# Side-chain swaps in a minibinder against a Sphingomonadaceae thioredoxin family protein

Target, a thioredoxin family protein from Sphingomonadaceae: MSSEVETRAATEPLGARPSTPLGTNGREDHPQAKPFGHPDRAQRDVAAALTRAAREGHRVILVFGANWCHDSRALAGWFATPRFRDMLAPRYEVVWIDVGKKDKNLDLARRFGLDGIAGTPTVLIVDAAGKALNLADAPGWRNASTRTSDAIFDYFAKR

Starting minibinder, 64 residues: MSEETKRLIRKHYGNLFSPHQERHYYRLMARLRERRSARELARMSFERVYDLILEVEEEERRRR

The two are predicted to dock like this:
Amino acid sequence: MSSEVETRAATEPLGARPSTPLGTNGREDHPQAKPFGHPDRAQRDVAAALTRAAREGHRVILVFGANWCHDSRALAGWFATPRFRDMLAPRYEVVWIDVGKKDKNLDLARRFGLDGIAGTPTVLIVDAAGKALNLADAPGWRNASTRTSDAIFDYFAKR
Amino acid sequence: MSEETKRLIRKHYGNLFSPHQERHYYRLMARLRERRSARELARMSFERVYDLILEVEEEERRRR
């Protein structure tokens, strides 16, 4: 989610919010968003998120994906809805890490315990010290567009 | 899905996709093939074909 689109100097502001058409659960009715910025931002964004997580008592969701990826966009679309924003904001910092053609930021993925990026999105939850909390689940998120809104919501609400 | 379409996807997307994602893009490529020949698409760059696929995807979303 591009929640601070205007904070970077000379950053062109995007529209206030991604389009979020309300639909039923499931693959064909999911919303979309394109939250992945330039891959060179990833190290800085992760460091800032870990600092905020430590201060706020939050965990960090690291989403390794790309704007070309349908499943990555579906997940981002759900995260941008009011229901998800209300659930995520008091619990998590979210970082969208562009992996290019699965060839960028792989060192960052390894730092948090991933063996590489088998598919996108790969969704890792870490604590404020950077310890991975869902390592076994993380690669399975490559099917995010096939999950229902409630299944996705419950996964993150229970963590 | 035709062998030409499968070759186009493999040329431009290679090992980027899981099987689920591959089926998604096969469908979109078939829609794109309604306006562009396989020969024409095979000569385009990855980035060009990707932009066209996204355009088709957005068209589908608006029709739902």

The site centred on the target's loop residue Trp68 and the adjoining helical residues His70, Asp71 and Arg73. The starting binder also reached target Lys101, Thr120 and the stretch from Arg142 to Thr146.

All structures were computed, and every statement about binding came from a predicted interface score, not a measurement. Each candidate was compared with the template, meaning the best design up to that point.

## 1. Leu16Lys

Leu16, in a binder loop, rested against target Trp68 and Lys101. Swapping it for lysine was predicted to diminish binding, and the template was kept. The candidate could not be placed reliably, but a positive charge beside Lys101 was probably a poor substitute for nonpolar packing.

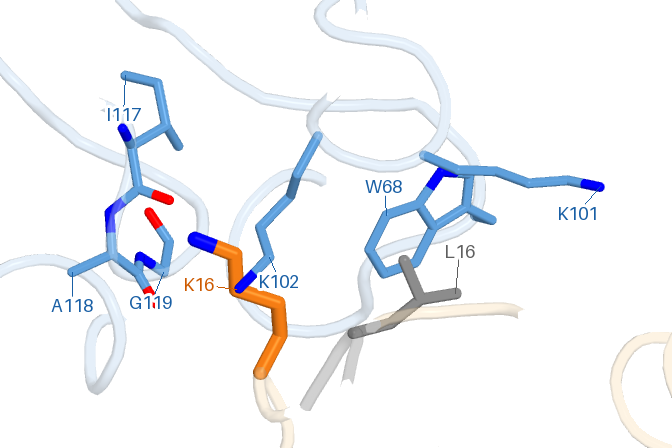
Leu16Lys overlaid on the template's pose near target Trp68, Lys101 and Lys102, with the old side chain gray, the new one orange and target residues blue. Here and below, any dashes link polar atoms that lie close in one sampled model; some don't hold up in repeat predictions, and the text doesn't count them.

## 2. His20Ile and Arg61Leu

His20, in binder helix 2, hydrogen-bonded to target Asp71 and Ser145 and lay against Arg27 and Thr146. Binder Arg61, in helix 4, only grazed target Pro21 and His30 through Gln32. The pair was inferior by the score and was dropped. No dependable pose emerged. Isoleucine cannot make histidine's side-chain hydrogen bonds, although either swap could have caused the decline.

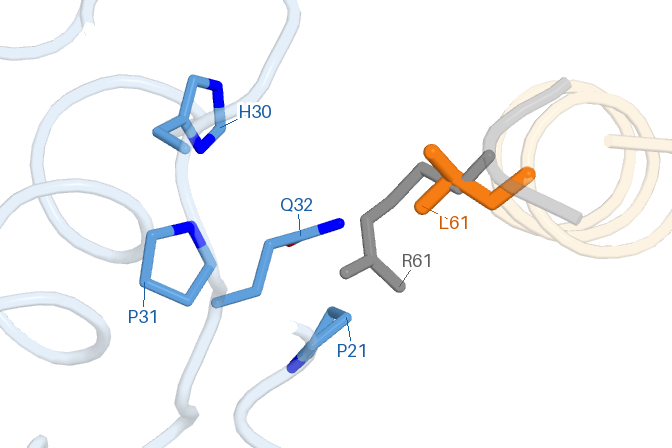
Arg61Leu overlaid on the template's pose, with target Pro21, His30, Pro31 and Gln32.

## 3. Leu54Met

Leu54, in binder helix 4, made marginal contact with target Arg73. Methionine left predicted binding about the same and was not adopted. It settled against target Lys34 and Arg73 while the pose shifted, so the added packing brought no evident net benefit.

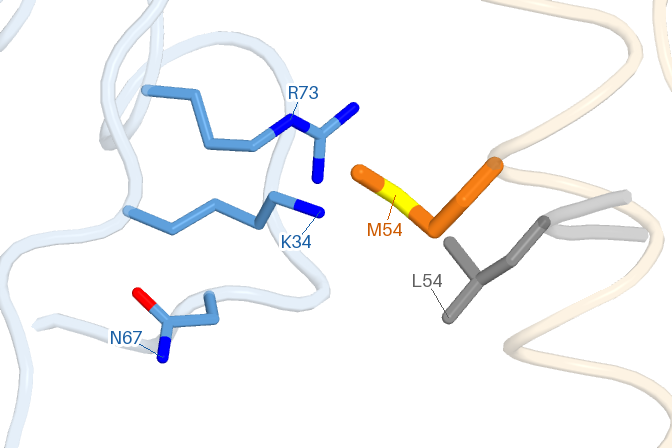
Leu54Met with target Lys34, Asn67 and Arg73.

## 4. Tyr50Arg

Tyr50, in binder helix 4, leaned on target Trp68 and hydrogen-bonded to its backbone. With arginine there, the candidate was less likely to bind, by the model, and was set aside. Its placement was uncertain. A long, charged side chain may have been hard to accommodate against the tryptophan loop.

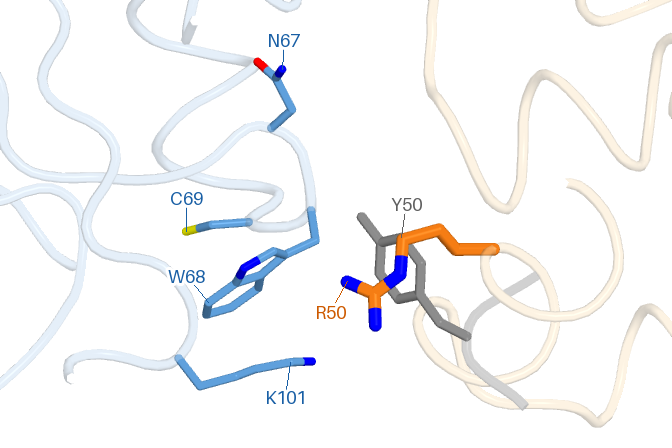
Tyr50Arg with target Asn67, Trp68, Cys69 and Lys101.

## 5. Leu54Gln

Binder Leu54, still just brushing target Arg73, became glutamine. By the score this candidate was inferior, so leucine stayed. The model gave no trustworthy arrangement of the complex. Since the similarly sized methionine had been tolerated, the amide's polarity was the likelier problem.

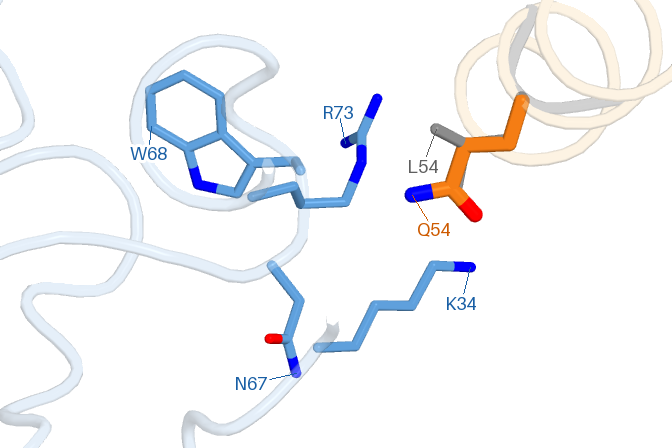
Leu54Gln overlaid on the template's pose, with target Lys34, Asn67, Trp68 and Arg73.

## 6. Leu16Arg and Ser18Asp

Both swaps fell in one binder loop, where Leu16 contacted target Trp68 and Lys101 and Ser18 lightly touched target Arg142. Together they were predicted to diminish binding, and neither was retained. The new contacts could not be assigned. The result echoed Leu16Lys, suggesting that position 16 disfavored positive charge, though Asp18 may also have contributed.

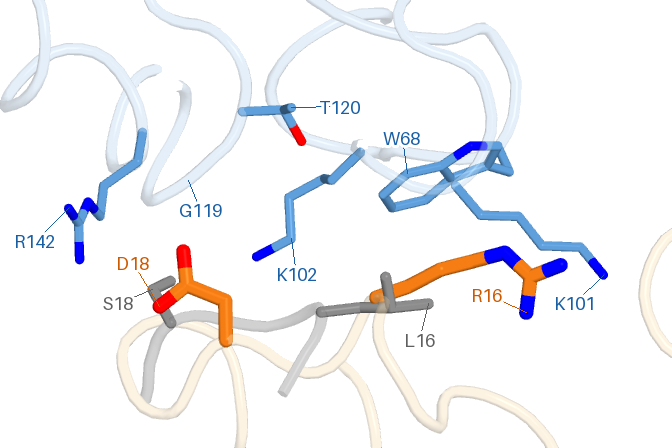
Leu16Arg and Ser18Asp with target Trp68, Lys101, Lys102 and Arg142.

## 7. His20Glu

Glutamate replaced binder His20, the hydrogen-bond partner of target Asp71 and Ser145. The model rated this candidate less likely to bind, and the template stood. No pose was reliable, but repulsion between the new carboxylate and Asp71 was a plausible cause, along with loss of the ring's packing.

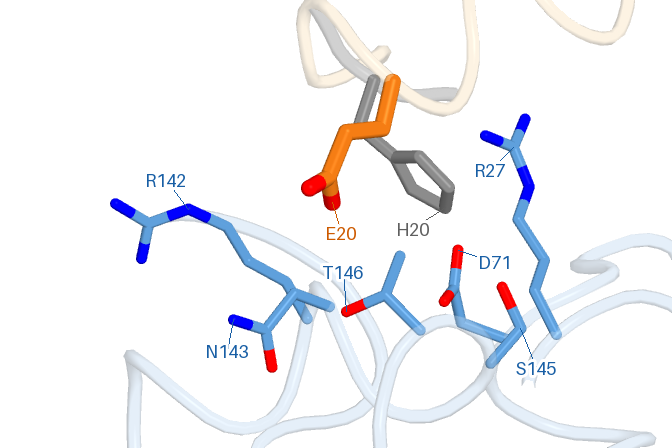
His20Glu overlaid on the template's pose, with target Arg27, Asp71, Ser145 and Thr146.

## 8. Ser18Tyr and Glu57Trp

Binder Ser18 skimmed target Arg142, while Glu57, in binder helix 4, formed a salt bridge with target Arg73. The double swap proved inferior by the score and was discarded. Its binding geometry remained unresolved. Tryptophan could not preserve the salt bridge, but that loss could not be separated from the bulk added at both positions.

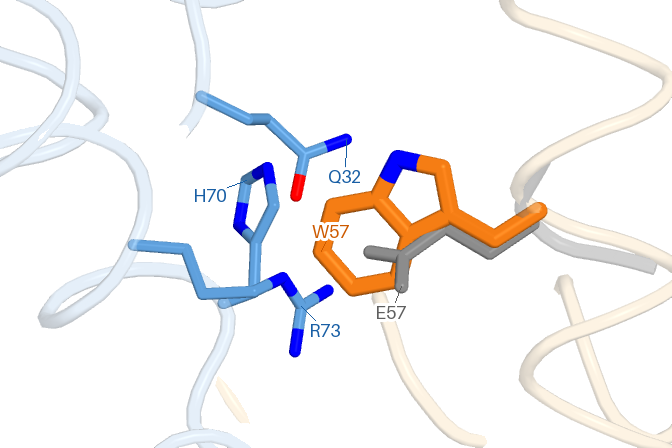
Glu57Trp overlaid on the template's pose, with target Gln32, His70 and Arg73.

## 9. Phe46Trp

Phe46, in binder helix 4, lay against target Lys101. The tryptophan candidate was comparable by the score, so the template did not change. The larger ring reached target Trp68 as well as Lys101. There appeared to be room for it, though the extra contact gave no clear advantage.

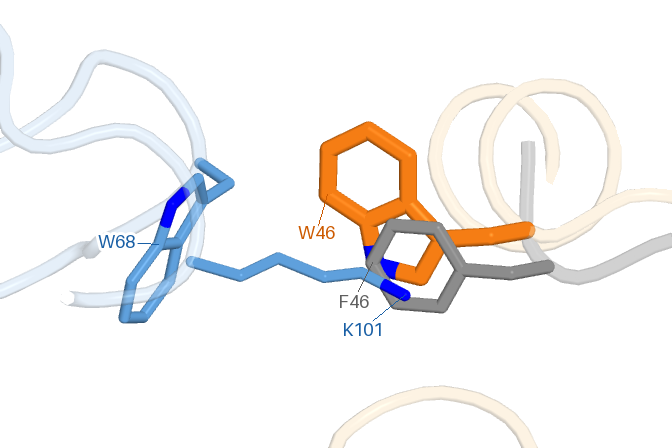
Phe46Trp with target Trp68 and Lys101.

## 10. Phe46Tyr and Arg64Ala

This candidate altered binder Phe46, which contacted target Lys101, and the binder's terminal Arg64, which had no consistent partner. It was less likely to bind, by the model, and was not carried forward. Without a credible pose, the cause stayed open: the added hydroxyl, the lost positive charge or both may have mattered.

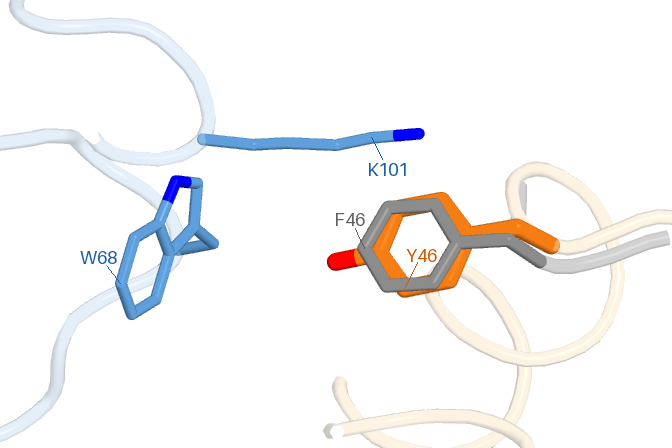
Phe46Tyr overlaid on the template's pose, with target Trp68 and Lys101.

## 11. Tyr50Ser

Serine replaced binder Tyr50, which had packed against target Trp68 and hydrogen-bonded to its backbone. The swap was predicted to boost binding greatly, and this candidate became the template.

Ser50 itself hardly touched Trp68, while the backbone of binder His12 gained a hydrogen bond to target Lys101. Tyrosine may have crowded the tryptophan loop despite its contacts, so that a small residue let the surrounding interface fit better. That reading also fitted the decline with the bulky arginine.

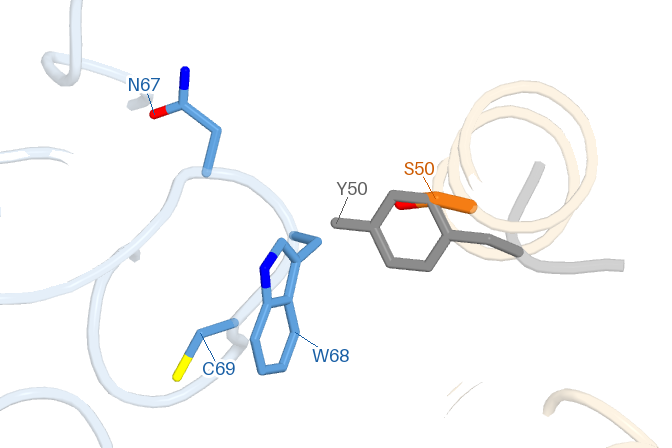
Tyr50Ser with target Asn67, Trp68 and Cys69.

## 12. Leu54Met

In the Ser50 template, binder Leu54 sat against target Arg73. Swapping in methionine gave a candidate that was superior by the score, and it became the template.

Met54 contacted target Lys34, Trp68 and Arg73. Elsewhere, binder Ser18 gained a hydrogen bond to target Asn143, and binder Glu57 came to rest on target His70. The same swap had been neutral alongside Tyr50, one helical turn away, so removing that ring probably opened a path to Trp68 for the flexible methionine.

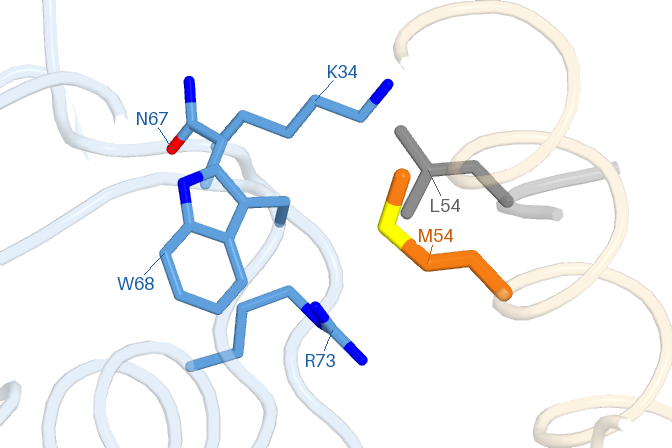
Leu54Met with target Lys34, Asn67, Trp68 and Arg73.

## 13. Glu57Thr

Binder Glu57 held target His70 through packing and a hydrogen bond, and target Arg73 through a salt bridge. Threonine was predicted to diminish binding sharply, so glutamate was kept.

Thr57 made only glancing contact with His70, and the pose shifted. Binder His12 lost its backbone hydrogen bond to target Lys101, and binder Tyr13 lost its packing against target Trp68. Glutamate's reach and charge likely helped to orient the whole binder.

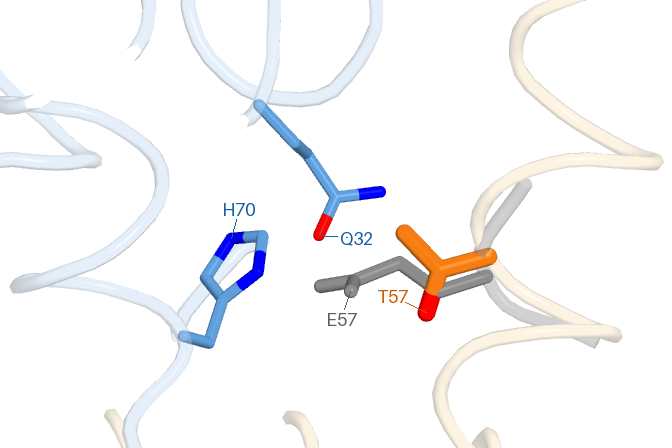
Glu57Thr with target Gln32 and His70, the template overlaid on the candidate's pose.

## 14. Phe17Leu and Phe46Trp

Phe17, in the binder loop, contacted target Trp68, and binder Phe46 now lay against both target Trp68 and Lys101. With both swaps the candidate was more likely to bind, by the model, and it took over as the template.

Each new residue kept its predecessor's partners. The backbone of binder Asn15 gained a hydrogen bond to target Lys102, while the bonds from binder His12 to target Lys101 and from binder Ser18 to target Asn143 disappeared. A smaller side chain and a larger one may have fitted better around Trp68. Neither could be credited alone, because Phe46Trp had been tested singly only on the starting design.

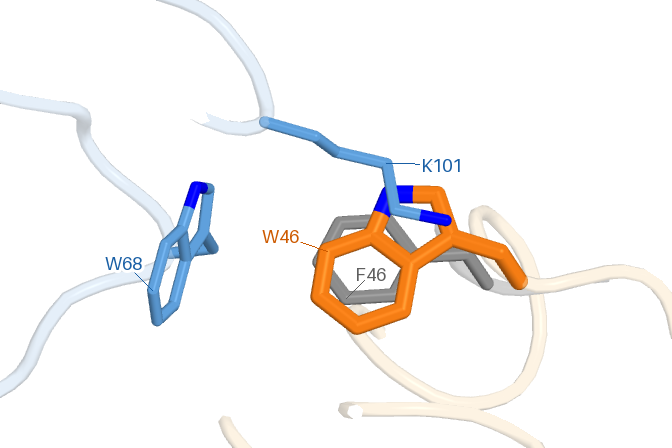
Phe46Trp with target Trp68 and Lys101.

## 15. His24Thr

His24, in binder helix 2, rested on target His70. Threonine was inferior by the score, and histidine remained. Thr24 still touched His70, so the contacts did not explain the decline. A small, branched side chain may have covered the ring less well or suited the helix less.

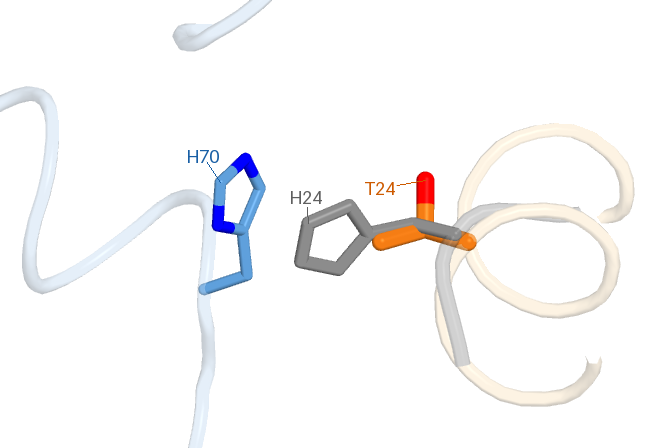
His24Thr with target His70.

## 16. Arg61Val

Binder Arg61 now hydrogen-bonded to the backbone of target His30 and lay along Gln32. Predicted binding was essentially unchanged with valine, which was not adopted. Val61 had no persistent target contact, but binder Glu58 gained a salt bridge with target Lys34, possibly offsetting the loss.

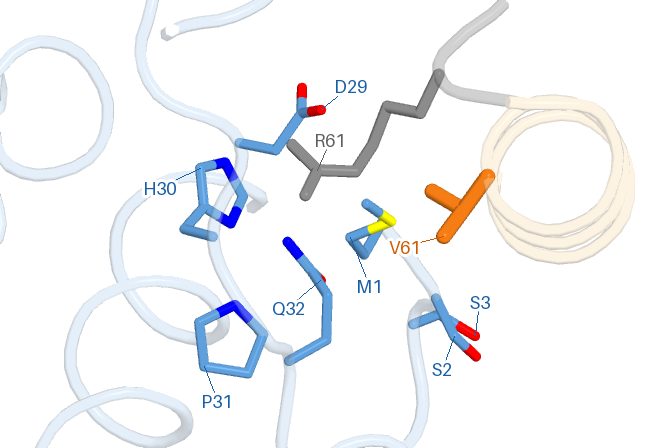
Arg61Val with target Asp29, His30, Pro31 and Gln32.

## The best design and what the predictions favored

Candidate 14 ranked highest and was far superior to the starting design by the score. It carried Phe17Leu, Phe46Trp, Tyr50Ser and Leu54Met, and its interface was modelled with confidence.

Final sequence: MSEETKRLIRKHYGNLLSPHQERHYYRLMARLRERRSARELARMSWERVSDLIMEVEEEERRRR

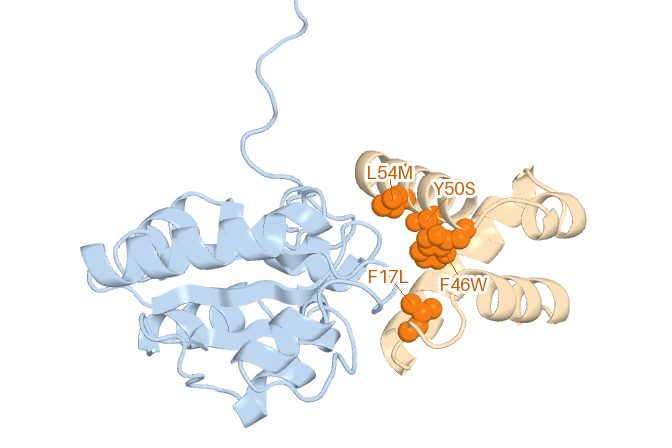
The final complex, with the target pale blue, the binder pale orange and side chains that differ from the start as orange spheres.

The predictions favored surrounding target Trp68 with nonpolar and aromatic side chains, supplied by binder Tyr13, Leu16, Leu17, Trp46 and Met54. They also favored a small residue at position 50, and methionine at 54 helped only once serine was there.

On the polar side, they favored binder Glu57 against target His70 and Arg73, binder His20 beside target Asp71, and binder His24 on target His70. Binder Gln21 hydrogen-bonded to target Asp71 and the backbones of Thr120 and Arg142, and binder Tyr25 to the backbones of target Trp68 and His70, although neither position was varied. Binder Arg61 appeared replaceable.

By the model, the binder features to avoid were positive charge at position 16, an acid at 20, tyrosine or arginine at 50, a polar amide at 54, and a short side chain such as threonine at 24 or, above all, at 57.